A minibinder against molybdopterin-guanine dinucleotide biosynthesis protein B

A methionine side chain, projecting from a helix between two glutamines, marked the middle of the site on molybdopterin-guanine dinucleotide biosynthesis protein B from Prevotella intermedia. Its partner was a helical minibinder of 88 residues. All structures and binding effects were computed, not measured.

Target sequence: MEDKKKMKVIVLKGRDNSGKTTTLKKVYELLKAACEEPETDYKVELEGNDDFRDVINFAGKRIGIVTQGDYGDEIEKDYKGVIPSELEKRPALSVRDHLKILKKKKCDIAICACTTEKKIEKTIKRHYPKNTFIDKEVKSLQEIENTQKAMEIIQILKLWLLNATK

Starting binder: MDEEEEEEIEELLEELNELLKEFYERAEETPGNKAGEIKLRWFEEAFKEIIKAPDIEDFIERLKYLIEILRDLLDLDEEARRRRGRRR

Folding the sequences together gives this model.
């Protein structure tokens, strides 16, 4: 299977309270502000009120973003046998389930978060061969780290968008 | 995009990220610095222009431009810091 036919994934990996949600919110707002005619899918608010999932249409590509990354495989096990449309209604899902939803929504690129568990990283790499992981650490100057990582994500995203145009 | 372009972009992105880190760290060290706040917002707005680049050539040019501006701003800030710490 050719890589260009599979959803590409950018993953912000970090411990709880490393600022993953805040960083991805900054990515989301920067991307929306850069669009000439911003068009989103219906934004889905997730448990905790700080997290969401959305799809942005930009330059003919569908870009999925989900900020919820603290829920591991345990939630997925609880939802085994649930059909994908019912998964979309759940307020808390594993990163793996979020990516399944974004893939079903025909996203070309997904931006998500995860914890530092090795099993989660392994699972994402197995299912999404075109991926990159960006490490996020807990820092005393957290806003600086958040901003720099948001910029890194957007740089990678832009490079992939330009490559995908051919 | 060929391997030489890919290598050039990777080098530019690495340099840009190092300069941005230094720029933000300096801005955080001087809270309430009005000029620093304006420079930060200017770079955030200019960074949005990177995502608007229509092709690889334009993307490279915008990266180079941002790097040049960041270097100039960091040089000016370093000179100003030396003048504040020294009397001549």
């Amino acid at each position: 299977m050719e890589d260009k036919k599979k959803m590409k994934v950018i993953v912000l990996k970090g411990r709880d309270n490393s600022g993953k949600t805040t960083t991805l919110k900054k990515v989301y707002e920067l991307l929306k502000a850069a669009c000439e005619e911003p068009e989103t899918d219906y934004k889905v608010e997730l448990e905790g009120n700080d997290d969401f999932r959305d799809v942005i249409n930009f330059a003919g590509k569908r870009i999925g973003i989900v900020t919820q990354g603290d829920y591991g495989d345990e939630i997925e096990k609880d939802y085994k046998g649930v059909i994908p449309s019912e998964l979309e209604k759940r307020p808390a899902l594993s990163v793996r389930d979020h990516l399944k939803i974004l893939k079903k929504k025909k996203c070309d690129i997904a931006i998500c978060a995860c914890t530092t568990e090795k099993k989660i990283e392994k699972t994402i790499k197995r299912h999404y061969p075109k991926n990159t992981f960006i490490d996020k650490e807990v820092k005393s100057l957290q806003e600086i780290e958040n901003t720099q990582k948001a910029m890194e994500i957007i740089q990678i995203l832009k490079l992939w968008l330009l490559n995908a145009t051919k | 995009m060929d391997e030489e372009e890919e290598e050039e972009i990777e080098e530019l992105l690495e340099e840009l990220n190092e300069l941005l880190k230094e720029f933000y760290e300096r801005a955080e060290e001087t809270p309430g610095n009005k000029a620093g706040e304006i420079k930060l917002r200017w770079f955030e707005e200019a960074f949005k222009e990177i995502i608007k680049a229509p092709d690889i050539e334009d993307f490279i040019e915008r990266l180079k431009y941002l790097i040049e501006i960041l270097r100039d701003l960091l040089d000016l800030d370093e000179e100003a810091r030396r003048r504040r710490g020294r009397r001549r």

Initially, the binder's first helix ran along target Ile144, Thr147, Gln148, Met151, Gln155 and Leu159. From its second helix, Phe47 lay against target Met151, Ile154 and Gln155, while Ile51 reached target Ala34, Phe58 and Ile154. Phe59, in its third helix, rested on target Lys158 and Leu162. Each candidate was made by mutating the best design so far.

1. The Tyr24Lys, Glu44Ile candidate showed essentially unchanged predicted binding. Tyr24 had covered target Ile144 and Thr147. Lysine kept the former and added a salt bridge to target Glu145 and a hydrogen bond to Gln148, while binder Ile44 took over the threonine. Packing lost at binder Ile9 and Glu28 may have offset these gains. The starting design was retained.

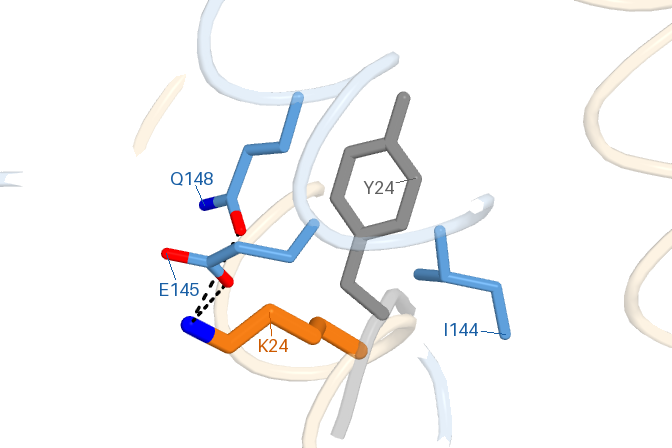
Tyr24Lys near target Ile144, Glu145 and Gln148, with the old binder laid onto the new pose, the old side chain gray, the new orange and target residues blue. Here and below, any dashes link polar atoms that lie close in one sampled model; only those that persist from model to model count as bonds in the text.

2. For Leu13Met, Ile51Ser and Phe59Tyr, the prediction was much weaker binding, and the candidate was dropped. It could not be placed reliably on the target. Serine removed most of the hydrocarbon that had met target Ala34, Phe58 and Ile154, and tyrosine added a hydroxyl to the ring beside target Leu162. Either could have hurt, as could replacing the leucine against target Gln155.

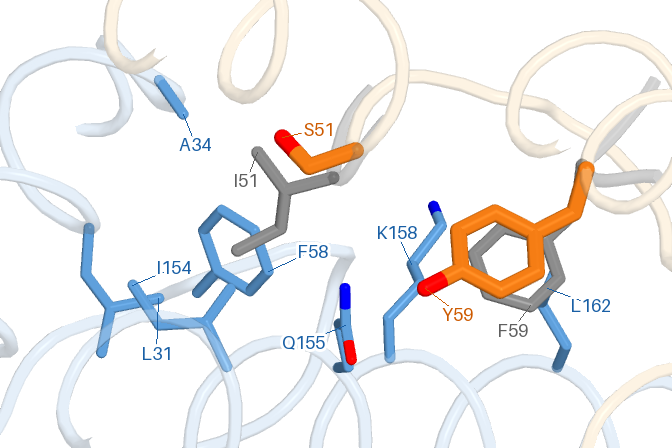
Ile51Ser and Phe59Tyr with target Ala34, Phe58, Ile154, Lys158 and Leu162.

3. The model suggested that Leu16Asp with Ile50Val left affinity about where it was. Before and after mutation, these positions only grazed target Gln155 and Lys158, respectively, which may explain why even a new charge was tolerated. Neither mutation was kept.

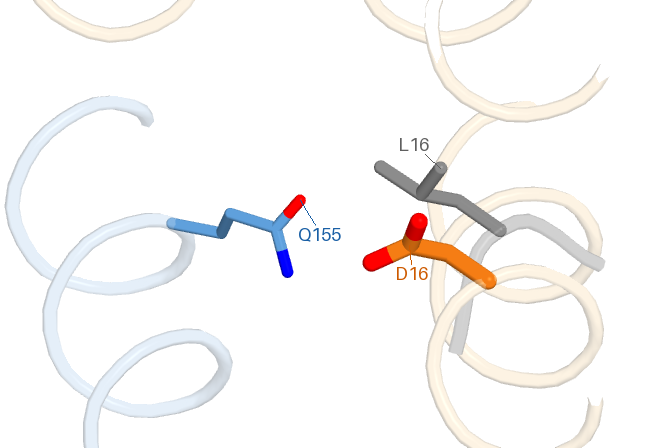
Leu16Asp beside target Gln155.

4. In silico, Tyr24Lys with Phe59Ala lowered affinity sharply, leaving no dependable binding arrangement, and was discarded. Because Lys24 had been tolerated in the first candidate, suspicion fell on Ala59. Its methyl group could hardly replace a ring that had spanned target Leu162 and Lys158.

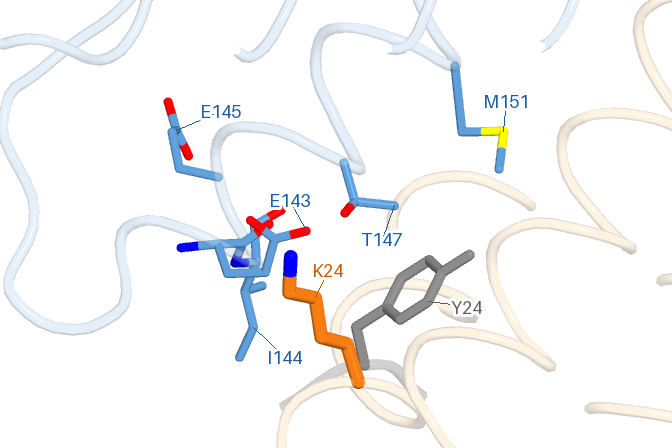
Tyr24Lys laid onto the earlier design's pose, near target Ile144, Glu145 and Thr147.

5. Set against the best design so far, the Ile9Val, Tyr24Lys, Glu68Lys candidate was predicted to bind about equally. Lys24 again paired with target Glu145 and Gln148, but also approached the like charge of target Lys139. The shorter Val9 nearly lost target Leu159, and position 68 made no lasting contact. Gains and losses apparently cancelled, and the starting design stood.

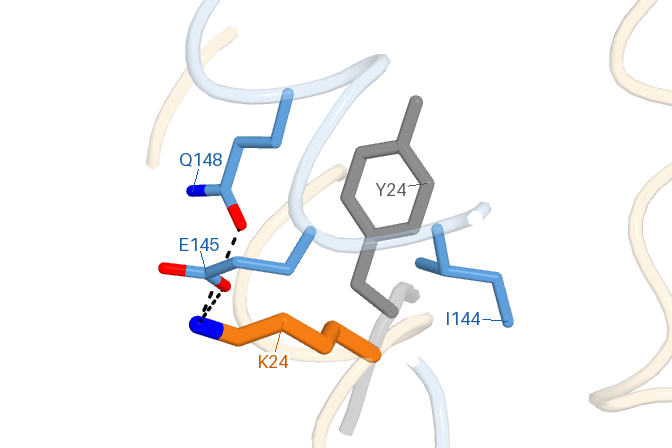
Tyr24Lys with target Ile144, Glu145 and Gln148, the old binder laid onto the new pose.

6. With Asn17Ser, Glu25Asp, Glu44Leu and Phe47Trp, the computed strength of binding shrank greatly, and none was kept. No convincing complex emerged. Tryptophan may have been too bulky for the space against target Met151 and Ile154. However, the side chains that had hydrogen-bonded to target Gln155 and touched Ile144 were also shortened, so the cause remained open.

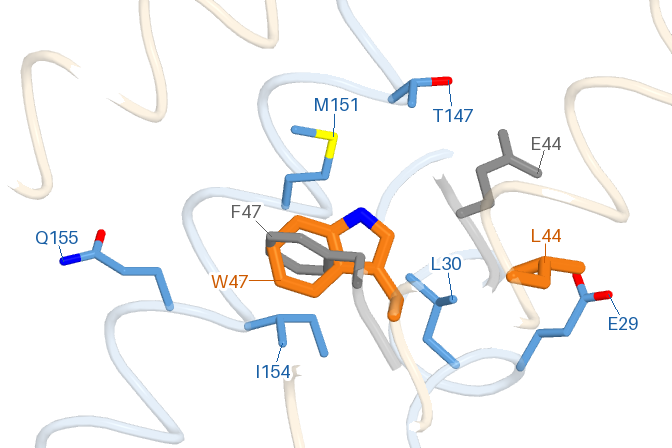
Phe47Trp and Glu44Leu with target Leu30, Thr147, Met151 and Ile154.

7. The Ile50Leu, Ala53Gln, Phe59Leu candidate showed greatly reduced predicted binding, with no trustworthy placement, and was set aside. All three original residues had adjoined target Lys158, Ala53 through a backbone hydrogen bond. Leucine preserved the hydrophobicity of position 59 but not its flat ring, which hinted that shape mattered there, although the accompanying mutations could have contributed.

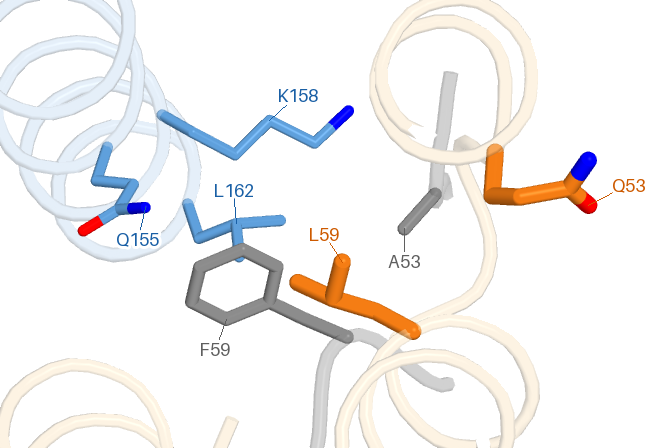
Phe59Leu and Ala53Gln with target Gln155, Lys158 and Leu162.

8. For Lys48Phe with Ala53Asp, the prediction was no appreciable change in binding. Lys48 had touched target Leu30 and Ala33, whereas phenylalanine reached Leu30, Ala34, Met151 and Ile154. Asp53 preserved the backbone bond to target Lys158. Binder Leu20 and Glu28 lost their packing, so the ring perhaps only redistributed contact. The pair was not adopted.

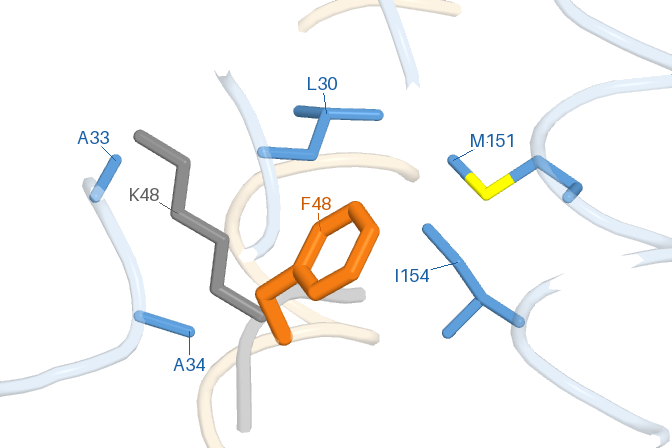
Lys48Phe among target Leu30, Ala33, Ala34, Met151 and Ile154.

9. The model suggested that Asn17Leu with Asp55Gly left affinity lower than before, so the starting design remained. Leucine could not reproduce the asparagine's hydrogen bond to target Gln155 and instead lay against charged Glu152, a poor partner for hydrocarbon. Position 55 still skimmed target Leu162, though glycine may have loosened the binder's loop.

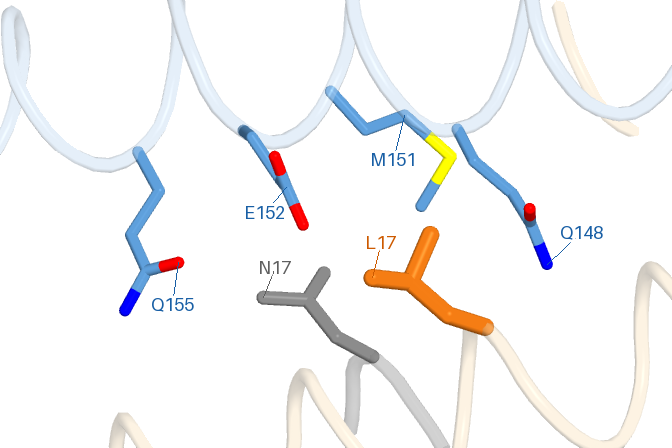
Asn17Leu with target Gln148, Met151, Glu152 and Gln155.

10. In silico, Glu10Asp, Leu13Phe, Tyr24Glu and Glu44Ile together raised affinity, and this became the best design so far. The binder shifted on the target. Position 10, previously unengaged, hydrogen-bonded to target Gln155 as binder Asn17 switched to a backbone bond with target Gln148. Phe13 kept the leucine's contact with target Gln155 and added Met151, whose polarizable sulfur suits aromatic rings. Glu24 retained only target Ile144, and Ile44 made glancing contacts. Positions 10 and 13 offered a plausible explanation, but no mutation was isolated.

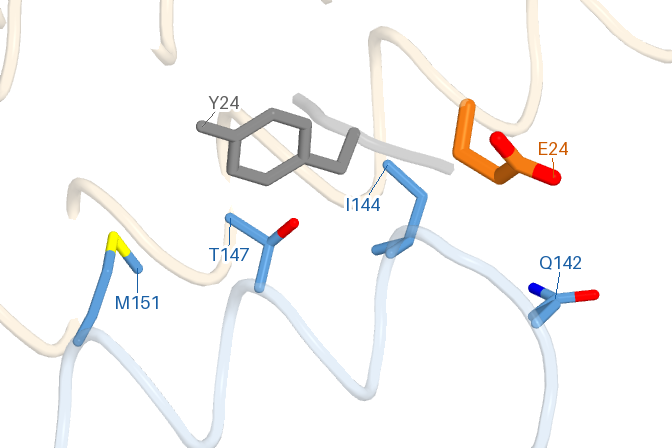
Tyr24Glu with target Gln142, Ile144, Thr147 and Met151.

11. Compared with that design, the Ile9Met, Glu24Ile, Lys52His, Asp55Asn candidate was predicted to bind far more weakly, and was rejected. The original residues had touched target Leu159, Ile144, Ala34 and, faintly, Leu162. With changes spread so widely and no reliable complex to inspect, the loss could not be traced.

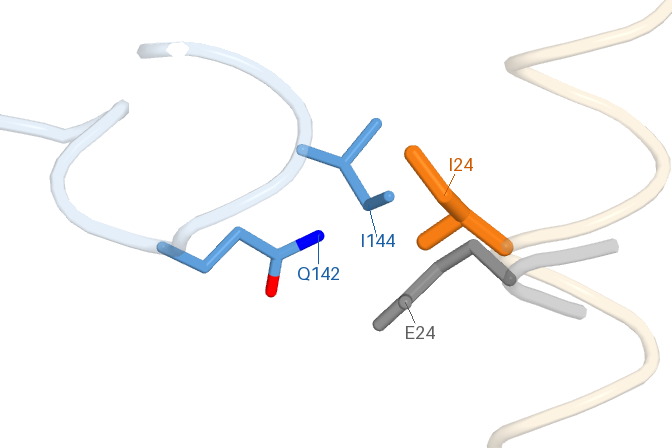
Glu24Ile laid onto the earlier design's pose, near target Gln142 and Ile144.

12. With Asp2Leu, Ile9Met and Asp55Asn, the modelled strength of binding fell steeply, and the candidate was dropped. Leu2 gained packing against target Asn163 and Lys166, and Met9 reached target Gln155 as well as Leu159. Meanwhile binder Met1 let go of target Leu159 and Asn163, and Asn55 drifted from target Leu162. These exchanges did not explain so large a loss, although Ile9Met and Asp55Asn had now appeared together in two much poorer candidates.

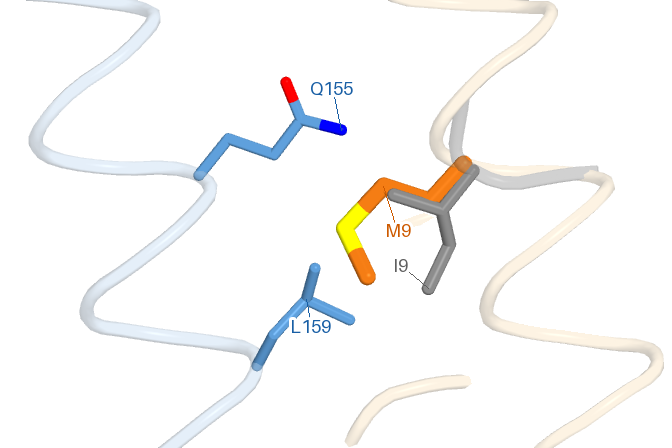
Ile9Met beside target Gln155 and Leu159.

13. The Phe13His, Glu24Thr, Leu40Thr, Phe43Thr candidate showed reduced predicted binding and was not kept. His13 no longer reached target Met151, and Thr43 only brushed it, where both phenylalanines had made firm contact. Thr40 moved from target Ile144 to Thr147. A new hydrogen bond from Thr24 to target Gln148 apparently could not repay the lost hydrophobic cover and the lost bond from binder Asp10.

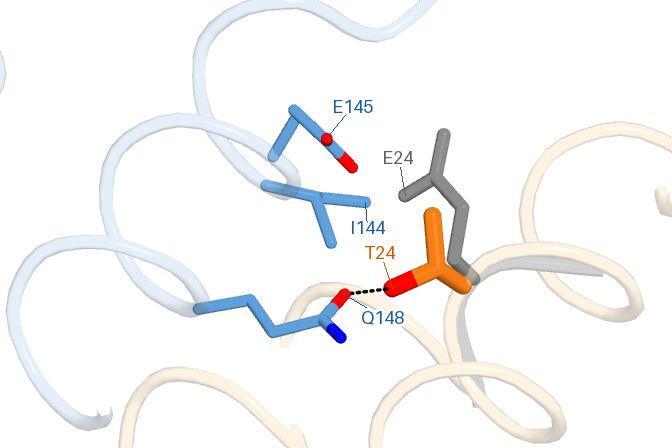
Glu24Thr with target Ile144, Glu145 and Gln148, the old binder laid onto the new pose.

14. For Leu16Ile with Ile51Leu, the prediction was enhanced binding, and both mutations were carried forward. Position 16, previously without a stable contact, now met target Met151. Leu51 kept target Leu30, Ala34 and Phe58 and the backbone bond to Lys158, while trading target Ile154 for packing against Leu31 and Lys158. Binder Phe43 also gained target Lys26 and Leu30. Since each mutation merely moved a branch point, better fit seemed a likelier cause than added hydrophobicity.

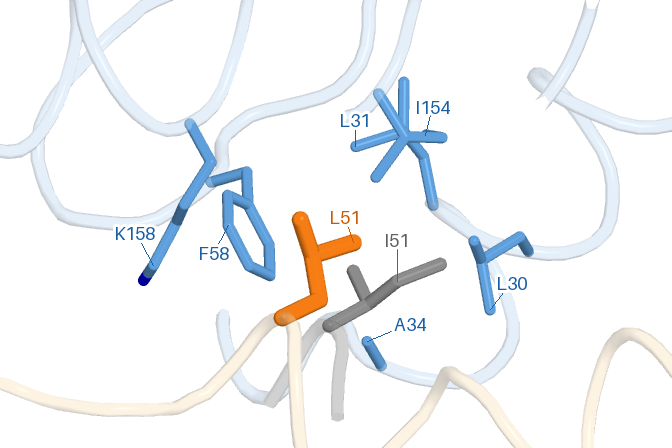
Ile51Leu among target Leu30, Leu31, Ala34, Phe58, Ile154 and Lys158.

15. The model suggested that Pro54Ile with Asp55Arg left affinity far lower than before, with no well-defined complex, and the pair was discarded. Both original residues had only skimmed target Leu162. Proline restricts the backbone, so its removal may have disturbed the loop beside binder Leu51 and Ala53, the hydrogen-bonding partners of target Lys158.

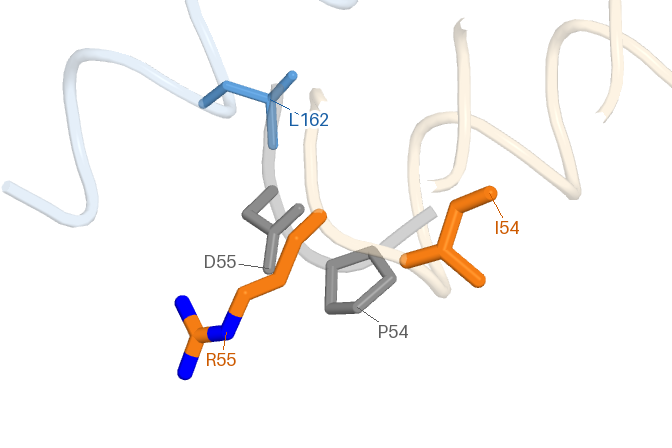
Pro54Ile and Asp55Arg laid onto the earlier design's pose, near target Leu162.

16. In silico, Asn17Leu, Phe43Val and Glu57Gly lowered affinity greatly, and were not adopted. Phe43 had bridged target Lys26 and Leu30 on one helix with Thr147 and Ala150 on another, whereas valine touched only Met151. Position 17 gave up that methionine, as did binder Phe13, and Asp10 lost its bond to target Gln155. Removing the bridging ring was a plausible cause, although glycine, making no target contact, could also have destabilized the third helix.

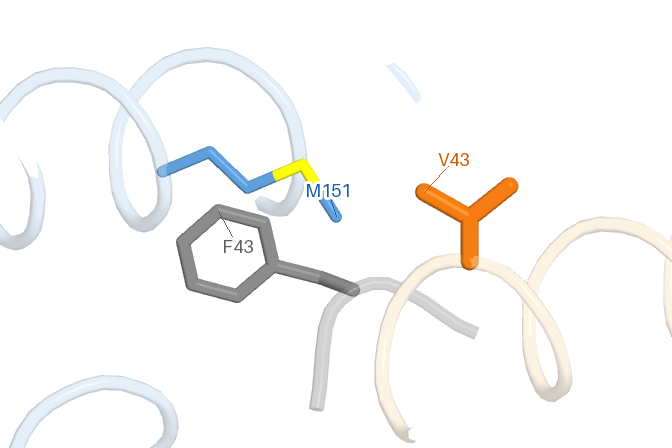
Phe43Val beside target Met151, the old binder laid onto the new pose.

17. Against the best design so far, the Ala27Glu, Pro54Ile candidate was predicted to bind more weakly, and was set aside. Position 27 remained unengaged, and position 54 still grazed target Leu162. Elsewhere, some contacts formed and others broke, including the salt bridge from binder Lys52 to target Glu36. This second loss involving Ile54 suggested an indirect, structural role for proline.

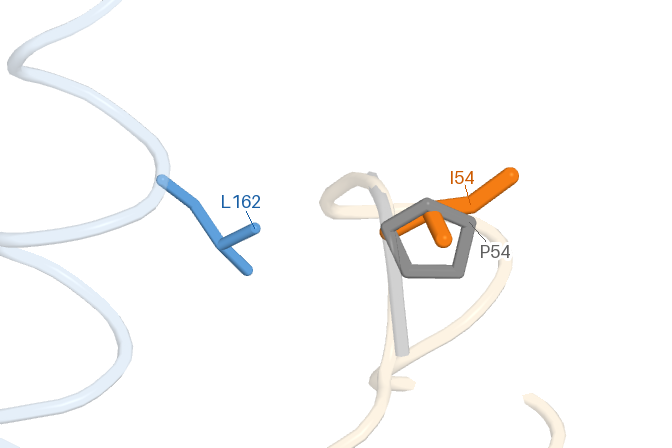
Pro54Ile beside target Leu162.

18. With Asp55Arg, Glu61Lys and Arg88Gln, the predicted strength of binding grew, and all three were kept. Arg55, like the aspartate, only brushed target Leu162, the other two positions made no lasting contact, and binder Leu51 lost target Ala34. The contacts thus did not explain the gain, though a less negative overall charge might have helped. The tolerance of Arg55 here pointed further to Pro54Ile as the liability in candidate 15.

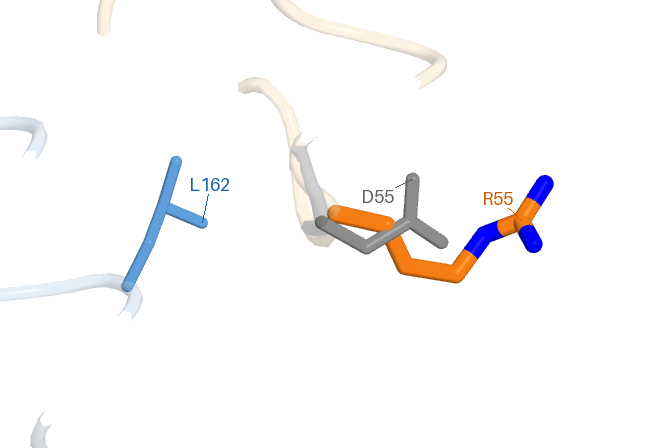
Asp55Arg beside target Leu162.

Candidate 18 was the best overall and was predicted to bind far better than the starting design. It carried Glu10Asp, Leu13Phe, Leu16Ile, Tyr24Glu, Glu44Ile, Ile51Leu, Asp55Arg, Glu61Lys and Arg88Gln, and its interface was modelled with confidence.

Final binder: MDEEEEEEIDELFEEINELLKEFEERAEETPGNKAGEIKLRWFIEAFKEILKAPRIEDFIKRLKYLIEILRDLLDLDEEARRRRGRRQ

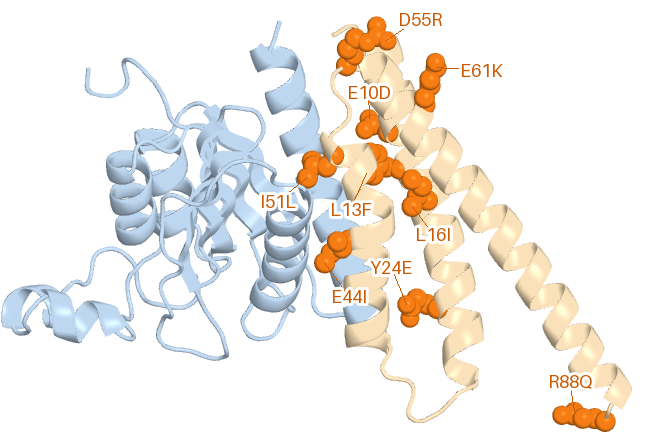
The whole final complex, with the target pale blue, the binder pale orange and side chains that differ from the start as orange spheres.

The predictions favored a binder that covered target Met151 and the neighboring Leu30 surface with closely fitted hydrophobic groups. Binder Phe13, Ile16, Leu20 and Phe47 surrounded the methionine, Phe43 bridged two target helices, and Leu51 reached target Leu30, Leu31 and Phe58. Target Lys158 was held by the ring of binder Phe59 and by backbone hydrogen bonds at positions 51 and 53, probably supported by Pro54. Polar partners completed the interface, with binder Asp10 meeting target Gln155 and binder Lys52 meeting target Glu36. Position 24 was more permissive, accepting tyrosine, lysine or glutamate against target Ile144.

The predictions disfavored candidates that replaced binder Phe59 or Pro54, shrank Phe43, enlarged Phe47, put serine at 51 or leucine at 17, or combined Ile9Met with Asp55Asn. Because mutations always came in groups, each of these preferences remained an inference. Extra contacts alone did not ensure better predicted binding, and the favored designs adjusted side-chain shape and charge while preserving their interface phenylalanines and the loop proline.